# Editing a nanobody against ribosomal protein bL21

The target is large ribosomal subunit protein bL21 from a Patescibacteria bacterium.

Target sequence: MKAVIKTGGKQYLVGENDVLVVDKLPEAEAAKVTFNEVLLTADDEGKTVTLGTPTVAEAKVEAEVVQQFKDDKLRVFKMRRRKRYRKSMGHRQDLTKIKIVSITA

Starting nanobody, numbered sequentially along the chain: QVQLVESGGGSVQAGGSLRLSCAASGSISGFLAMAWFRQAPGKGREGVAVIALYPTYMDAVKGRFTISQDNAKNTLYLQMNSLKPEDTAMYYCAALTLRSKGGDIGSPETYQYWGQGTQVTVSS

The predicted pose of the binder on its target:
Amino acid sequence: MKAVIKTGGKQYLVGENDVLVVDKLPEAEAAKVTFNEVLLTADDEGKTVTLGTPTVAEAKVEAEVVQQFKDDKLRVFKMRRRKRYRKSMGHRQDLTKIKIVSITA
Amino acid sequence: QVQLVESGGGSVQAGGSLRLSCAASGSISGFLAMAWFRQAPGKGREGVAVIALYPTYMDAVKGRFTISQDNAKNTLYLQMNSLKPEDTAMYYCAALTLRSKGGDIGSPETYQYWGQGTQVTVSS
Repeated sequence: MKAVIKTGGKQYLVGENDVLVVDKLPEAEAAKVTFNEVLLTADDEGKTVTLGTPTVAEAKVEAEVVQQFKDDKLRVFKMRRRKRYRKSMGHRQDLTKIKIVSITA
Repeated sequence: QVQLVESGGGSVQAGGSLRLSCAASGSISGFLAMAWFRQAPGKGREGVAVIALYPTYMDAVKGRFTISQDNAKNTLYLQMNSLKPEDTAMYYCAALTLRSKGGDIGSPETYQYWGQGTQVTVSS
């Protein structure tokens, strides 16, 4: 089963057991998260598709926080210098890695 | 297999309008989302507009660009009004299906089907 969820102002295509990175969530590592803003659900073959109006009523996506981290791969930084200098060299996003546990429609 | 072919690009004066078309070889009703991306020289590919359940736009084009689709013609459109020199770029049509890798539907990394692009040049 697949779904499109809305969180943090962005929309994500998710499937059960997917591991993906989203904008930072407040929950700690290993915590469970429920997404109630589900815009669409579908079976894996796309034969049964339910569109939200704007959300799919009673649909939920359960996930587990795998990791809370900062993304510094997008910036060149000189980590042997001062920490303040690294901030001025680039912008690090707070990100959350999640694993999709279940999609209920 | 899916093929996407863009058309409608060209040169235009600032303040002018263009309409881009993206013809699909298969039914576009089978796509979860379709999108227009653009890439200026020396820049990364950025999302311009995405249409899934409803259209979404980057801030720089809100109120000026309109994404739409015609399922009967299997065609995605981008109406571009009030064009500015900074809109100069190669414009790409993209699509994703339910078989696509999960991810942010506004990000180019999530899309598996791409056109070859159509050039838009806006002169001052």

All structures and outcomes here are computed predictions, untested by experiment.

## 1. L32A/G103V

How does the starting binder fare with L32A/G103V, in CDR1 and CDR3?

Result: This is a large predicted loss, so the starting design remains the incumbent. Binder Leu32 originally rests against target Val4, Leu13 and Leu40, while Gly103 pairs backbones with target Leu13. The variant cannot be placed reliably. Alanine may leave the hydrophobic patch uncovered, or valine may distort the pairing.

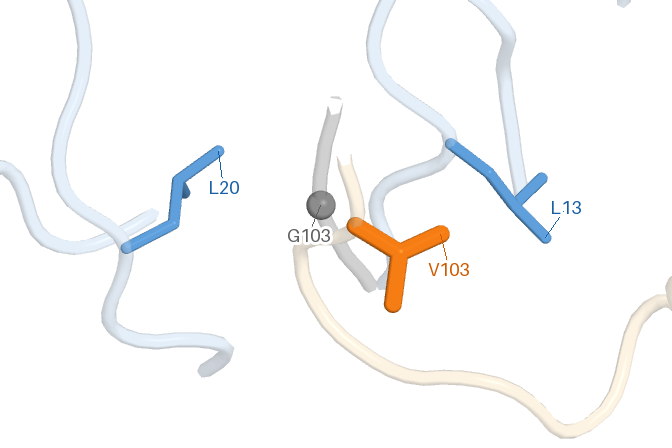
G103V near target Leu13 and Leu20, with the old side chain gray, the new one orange and target residues blue. Throughout, dashed lines are the polar contacts of just the one model drawn; the description keeps to bonds found in a majority of the models.

## 2. L96I/I105L

What follows from the CDR3 isomer swaps L96I/I105L?

Result: The variant scores above the incumbent and replaces it. Binder position 96 gives up a marginal contact with target Leu13, and Leu105 retains isoleucine's packing and backbone hydrogen bond with target Gln11. Elsewhere, binder Tyr54 gains target Lys6, while Leu53 loses target Leu51. These small shifts do not clearly explain the gain.

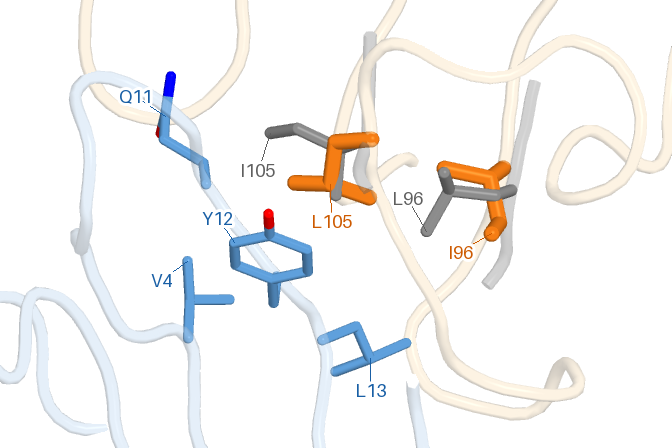
L96I/I105L with target Val4, Gln11, Tyr12 and Leu13.

## 3. A52Y/Y54W

How does CDR2 respond to the larger side chains of A52Y/Y54W?

Result: The pair is predicted to be deleterious and is dropped. Binder Ala52 only grazes target Gln11, whereas Tyr52 hydrogen-bonds to it and reaches target Val4. However, Trp54 merely brushes target Pro54, surrendering tyrosine's contacts with target Lys6, Gln11 and Leu39. That sacrifice may outweigh the additions at 52.

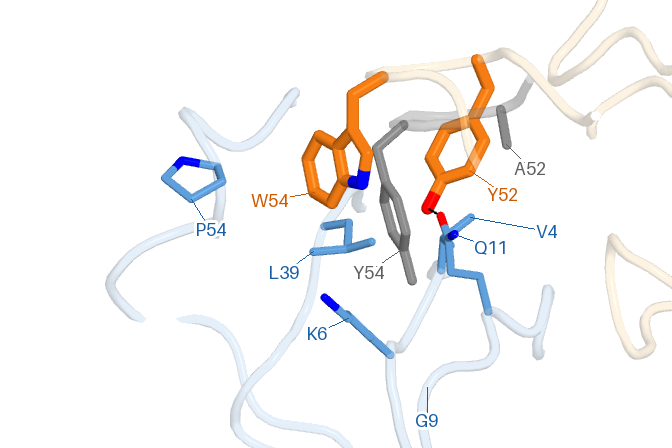
A52Y/Y54W with target Val4, Lys6, Gln11, Leu39 and Pro54.

## 4. L98F/R99S

Does L98F/R99S, in CDR3, help or hurt?

Result: It scores below the incumbent, which stays. Binder Phe98 keeps leucine's backbone hydrogen bond to target Lys2 and its contacts with target Ala42 and Gly46, adding Val49. Ser99, like arginine, hardly engages. Additional contacts do not ensure a gain; possible costs include binder Tyr54 leaving target Lys6 and the removal of a positive charge near target Glu45.

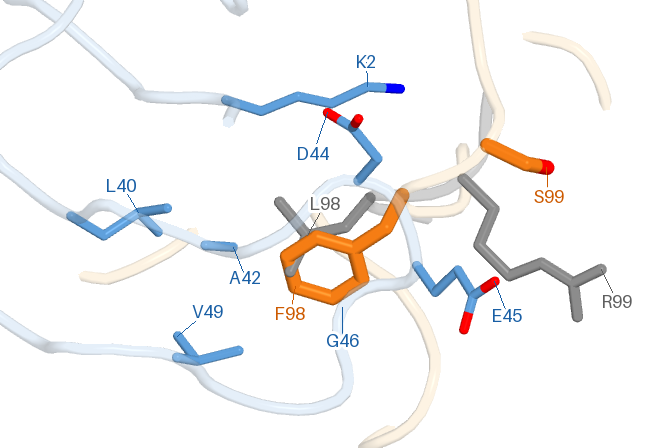
L98F/R99S with target Lys2, Ala42, Glu45, Gly46 and Val49.

## 5. G102R/L105I

What happens when G102R/L105I adds a charge to CDR3 and restores its isoleucine?

Result: A large predicted loss rules the pair out. Unlike glycine, binder Arg102 lies against target Leu13 and Val14 and forms a salt bridge with Asp18. It also approaches the positive target Lys2, whose hydrogen bond with binder Ser100 disappears. Ile105 preserves leucine's contacts, making charge repulsion a plausible cause.

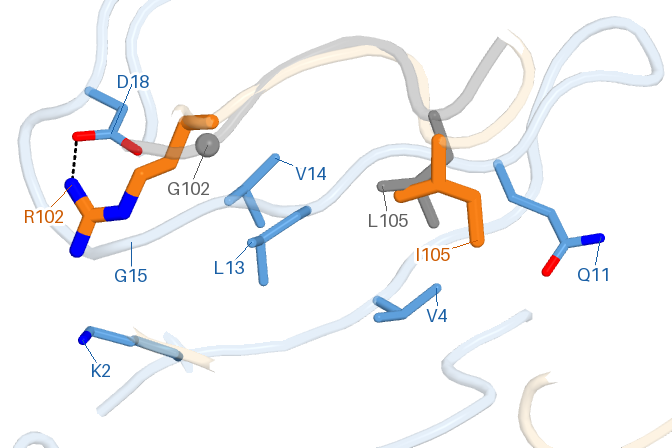
G102R/L105I with target Lys2, Gln11, Leu13, Val14 and Asp18.

## 6. L32N/S100H

Where does L32N/S100H, spanning CDR1 and CDR3, rank?

Result: It scores far below the incumbent and is discarded. Binder Asn32 loses leucine's hold on target Val4 and Leu13, a nonpolar surface probably ill suited to an amide. His100 loses serine's backbone hydrogen bond to target Lys2, although binder Leu98 now touches that lysine. Either edit could be responsible.

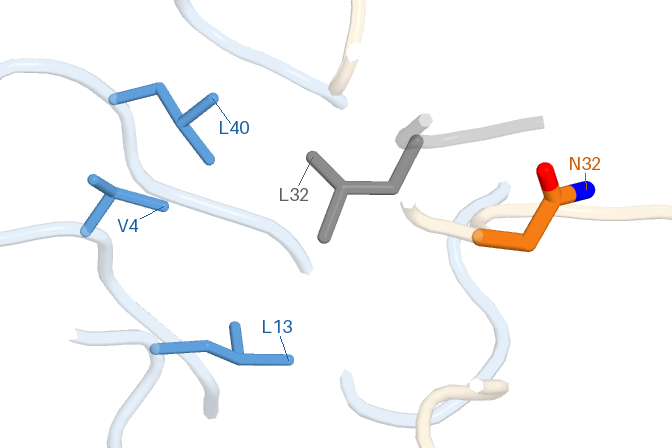
L32N with target Val4, Leu13 and Leu40.

## 7. Y54F/G103D

What does Y54F/G103D do by removing a CDR2 hydroxyl and adding a CDR3 carboxylate?

Result: It is predicted to be strongly deleterious, and the incumbent stands. Binder Tyr54 normally contacts target Lys6, Gln11 and Leu39, and Gly103 bonds to the backbone of target Leu13. No dependable binding arrangement emerges for the variant. Position 103 may need glycine's compactness, though the missing hydroxyl could also matter.

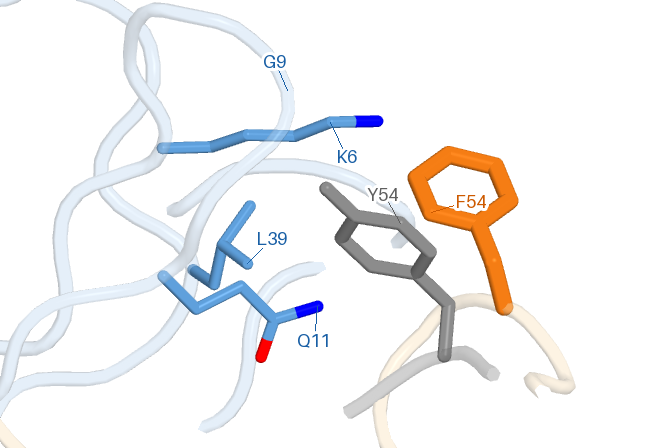
Y54F with target Lys6, Gly9, Gln11 and Leu39.

## 8. Y54S/K101I

How do the CDR2 and CDR3 edits Y54S/K101I compare with the incumbent?

Result: They score far below it, and neither is kept. Binder Ser54 holds none of tyrosine's target contacts, probably because it is too short. Ile101 makes no lasting contact either, but lysine only skims target Leu13, so position 54 seems the likelier source of the loss.

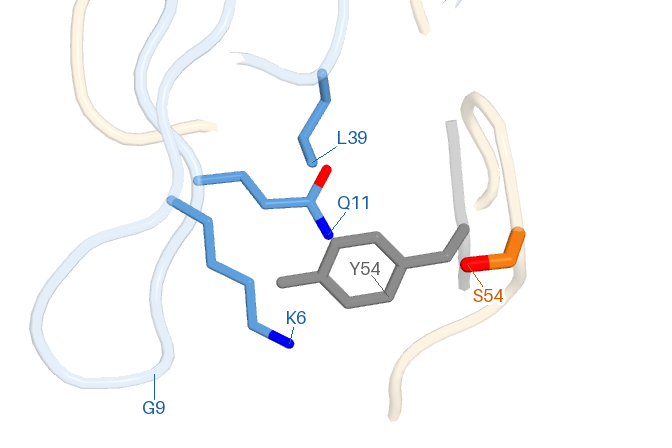
Y54S with target Lys6, Gly9, Gln11 and Leu39.

## 9. L98W/G103N

What comes of enlarging two CDR3 residues with L98W/G103N?

Result: The predicted loss is large, leaving the incumbent in place. Binder Asn103 keeps the backbone pairing with target Leu13 and adds contacts with target Asp18 and Leu20. Trp98 extends to target Leu40 and Val49. Yet binder positions 98 and 100 both lose their backbone hydrogen bonds to target Lys2, suggesting that the extra bulk displaces the loop.

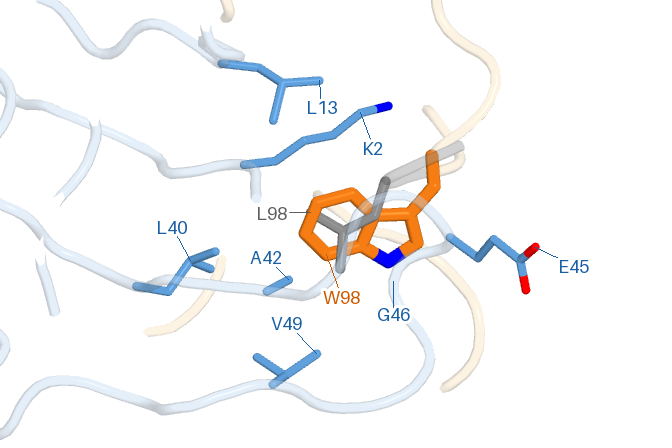
L98W with target Lys2, Leu40, Ala42, Gly46 and Val49.

## 10. Y54H/L98F

Is Y54H/L98F, in CDR2 and CDR3, a gain or a loss?

Result: It is a large predicted loss and is set aside. Binder His54 lets go of target Lys6, Gln11 and Leu39. Phe98 reaches target Val49 but this time lacks the hydrogen bond to target Lys2. The milder loss with L98F in variant 4 hints that histidine adds a cost.

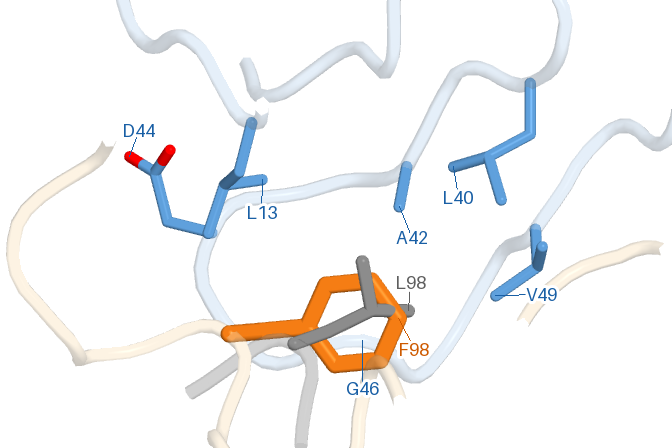
L98F with target Leu40, Ala42, Gly46 and Val49.

## 11. T97D/L98P

How do the adjacent CDR3 edits T97D/L98P fare?

Result: Together they score far below the incumbent and are rejected. Binder Thr97 has little target contact to lose, but Leu98 bonds through its backbone to target Lys2. The variant's placement is uncertain. Proline restricts the backbone and lacks an amide hydrogen, which may disrupt this loop; aspartate's charge could contribute.

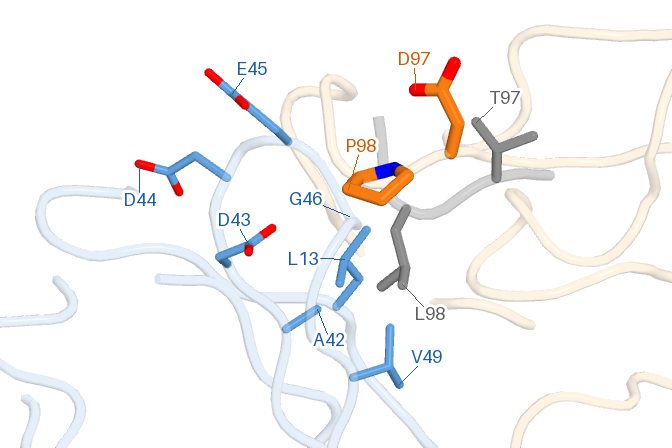
T97D/L98P with target Leu13, Ala42, Glu45 and Gly46.

## 12. L53I/L98E

What is the effect of L53I/L98E, in CDR2 and CDR3?

Result: The combination is predicted to be deleterious and is not retained. Binder Ile53 keeps target Leu39 and Leu40 but trades Val4 and a hydrogen bond to Gln11 for Leu51. Glu98 loses target Lys2 and Ala42 and sits against target Glu45, where like charges may repel.

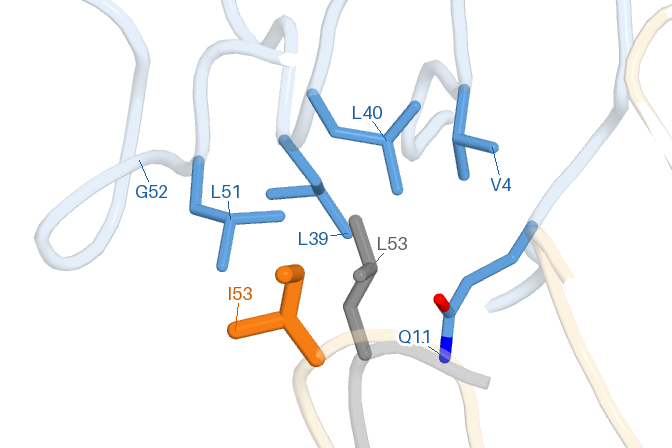
L53I with target Val4, Gln11, Leu39, Leu40 and Leu51.

## 13. A52F/L98I

Where does A52F/L98I, again in CDR2 and CDR3, leave the design?

Result: A predicted gain makes it the new incumbent. Binder Phe52 covers target Val4, Leu39 and Leu40, a hydrophobic patch that alanine does not reach. Ile98 preserves the backbone hydrogen bond to target Lys2 and nestles against that residue and target Ala42. Filling the patch while keeping this bond plausibly explains the gain, though neither edit is tested alone.

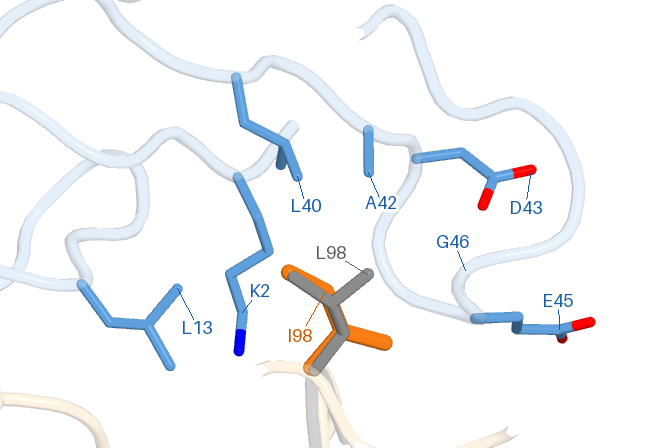
L98I with target Lys2, Leu40, Ala42 and Gly46.

## 14. L32D/L105F

How does the binder respond to L32D/L105F, in CDR1 and CDR3?

Result: The variant scores far below the incumbent and is dropped. It yields no trustworthy complex, so only the old contacts offer clues. Binder Asp32 would put a charge where leucine meets target Val4, Leu13 and Leu40, and Phe105 might crowd the backbone pairing with target Gln11.

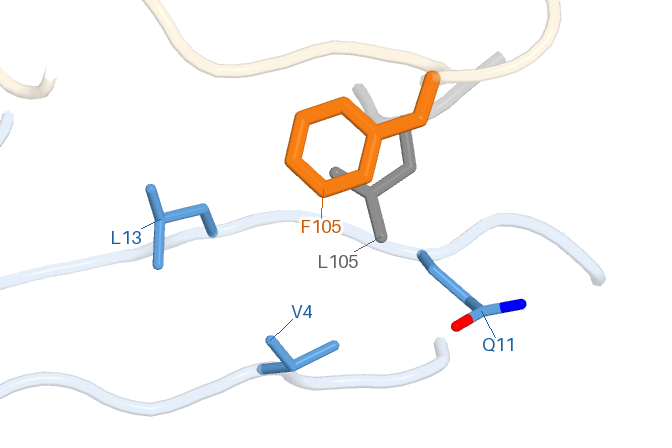
L105F with target Val4, Gln11 and Leu13.

## 15. I98R/D104Y

What happens when I98R/D104Y makes CDR3 more positive?

Result: The change is predicted to be strongly deleterious, so the incumbent remains. Binder Ile98 ordinarily lies against target Lys2 and Ala42, and Asp104 against target Tyr12. The new contacts cannot be assigned with confidence. Repulsion between arginine and target Lys2 is one possibility, echoing variant 5.

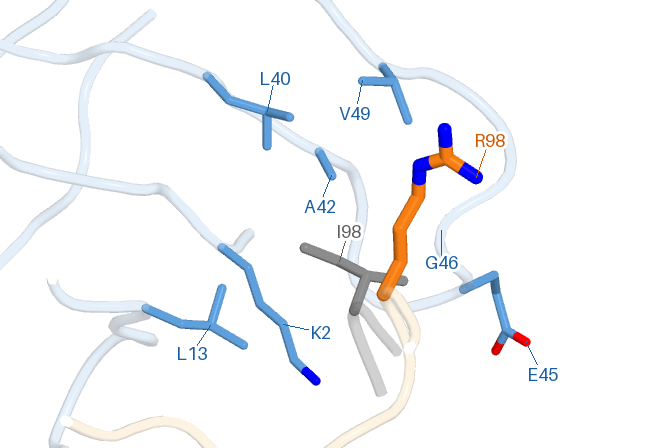
I98R with target Lys2, Ala42, Glu45 and Val49.

## 16. I98T/L105F

Does the CDR3 pair I98T/L105F score above or below the incumbent?

Result: It scores far below and is discarded. Its position on the target is unresolved. Threonine keeps isoleucine's branching but offers less nonpolar surface to target Lys2 and Ala42. Binder Phe105 now features in two large losses, although its partner edit could explain each.

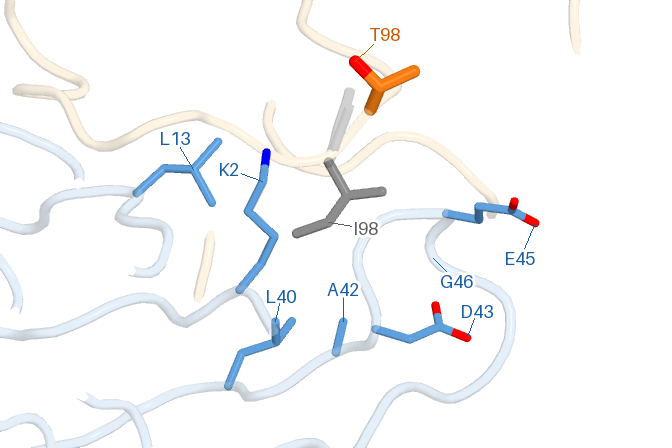
I98T, overlaid on the earlier design's pose, with target Lys2, Leu40 and Ala42.

## 17. G102L/L105W

What does G102L/L105W do by adding hydrophobic surface to CDR3?

Result: It brings a large predicted loss, and the incumbent holds. Binder Gly102 scarcely meets target Leu13, while Leu105 pairs backbones with target Gln11. The variant has no reliable docking geometry, but tryptophan may be too large for that pairing, and leucine may hinder the loop at 102.

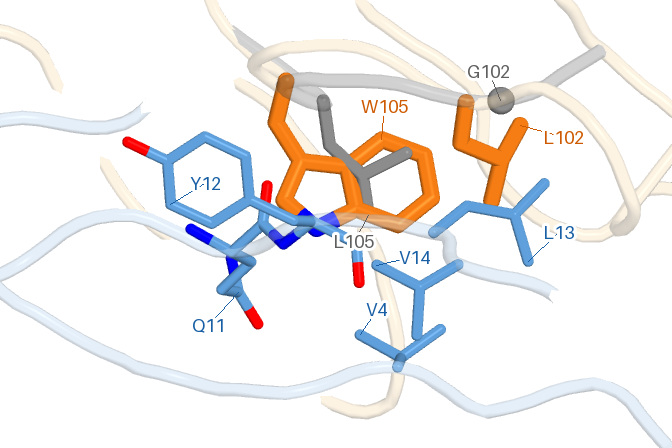
G102L/L105W, overlaid on the earlier design's pose, with target Gln11, Tyr12, Leu13 and Val14.

## 18. S100G/G102S

What follows when S100G/G102S exchanges a serine and a glycine within CDR3?

Result: The exchange is predicted to be beneficial and becomes the incumbent. Binder Gly100 maintains the backbone hydrogen bond to target Lys2, which needs no side chain. Ser102 turns a nearly idle position into a polar contact, hydrogen-bonding to target Asp18 and the backbone of Leu13 and Gly15, and touching target Leu20. A small, neutral hydroxyl seems to suit this spot better than arginine or leucine.

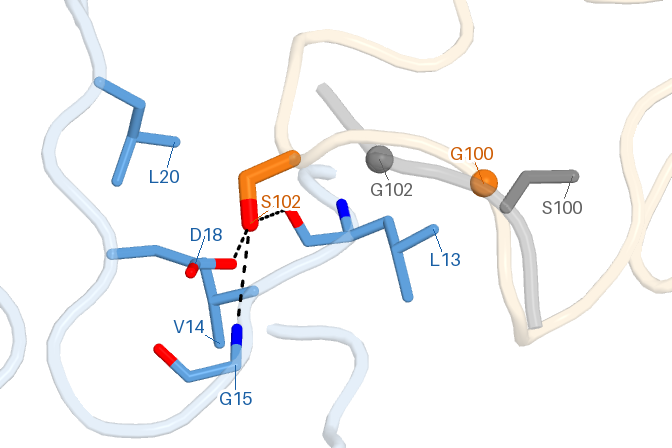
S100G/G102S with target Leu13, Gly15, Asp18 and Leu20.

## 19. F52L/S102G

How does F52L/S102G, trimming side chains in CDR2 and CDR3, compare?

Result: It scores below the incumbent and is not adopted. Binder Leu52 retains target Leu40 but loses Val4 and Leu39, while Gly102 forfeits serine's hydrogen bonds. This supports roles for both the ring and the hydroxyl without separating their contributions.

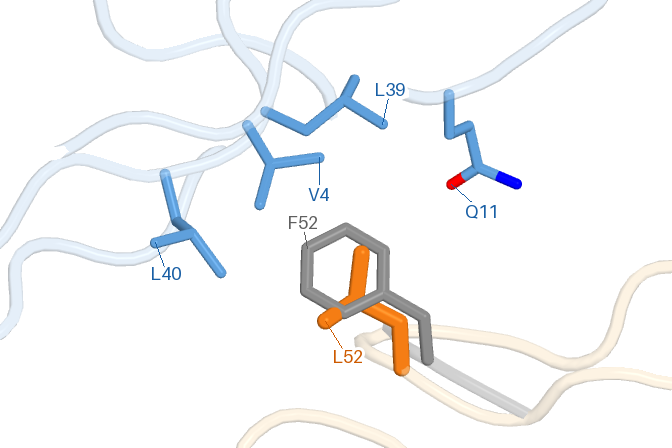
F52L with target Val4, Gln11, Leu39 and Leu40.

## The final design and the target's preferences

Variant 18 is the best overall. Carrying A52F/L96I/L98I/S100G/G102S/I105L, it scores far above the starting design and has a confidently predicted interface.

Final sequence: QVQLVESGGGSVQAGGSLRLSCAASGSISGFLAMAWFRQAPGKGREGVAVIFLYPTYMDAVKGRFTISQDNAKNTLYLQMNSLKPEDTAMYYCAAITIRGKSGDLGSPETYQYWGQGTQVTVSS

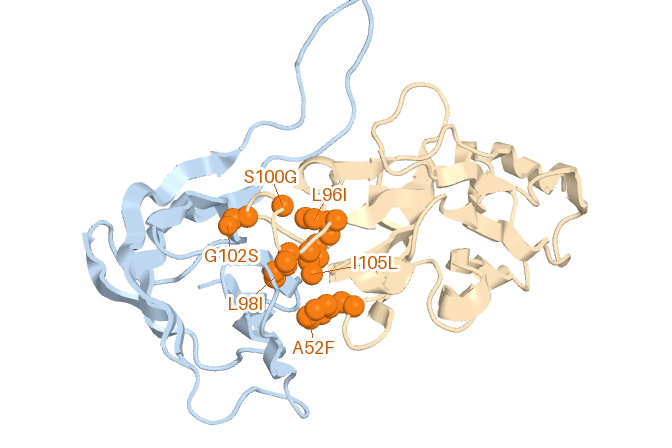
The whole final complex, with the target pale blue, the binder pale orange and side chains that differ from the start as orange spheres.

The predictions favor hydrophobic cover for the target's strands: binder Leu32 over target Val4, Leu13 and Leu40, Phe52 over target Val4, Leu39 and Leu40, and Leu53 over target Leu39 and Leu51.

In CDR3, they favor modest side chains that preserve backbone hydrogen bonds: Ile98 and Gly100 to target Lys2, Gly103 to target Leu13, and Leu105 to target Gln11. Binder Ser102 supplies a small polar group beside target Asp18, while Arg99 and Asp104 rest against target Glu45 and Tyr12, respectively.

Because all edits come in pairs, individual warnings are tentative. The predictions disfavor small or polar residues at binder position 32; aromatic, charged or polar residues or proline at 98; arginine or leucine at 102; replacing Gly103; and aromatic rings at 105. They also favor keeping binder Tyr54: although it is not among the final design's main contacts, every variant replacing it scores below its incumbent.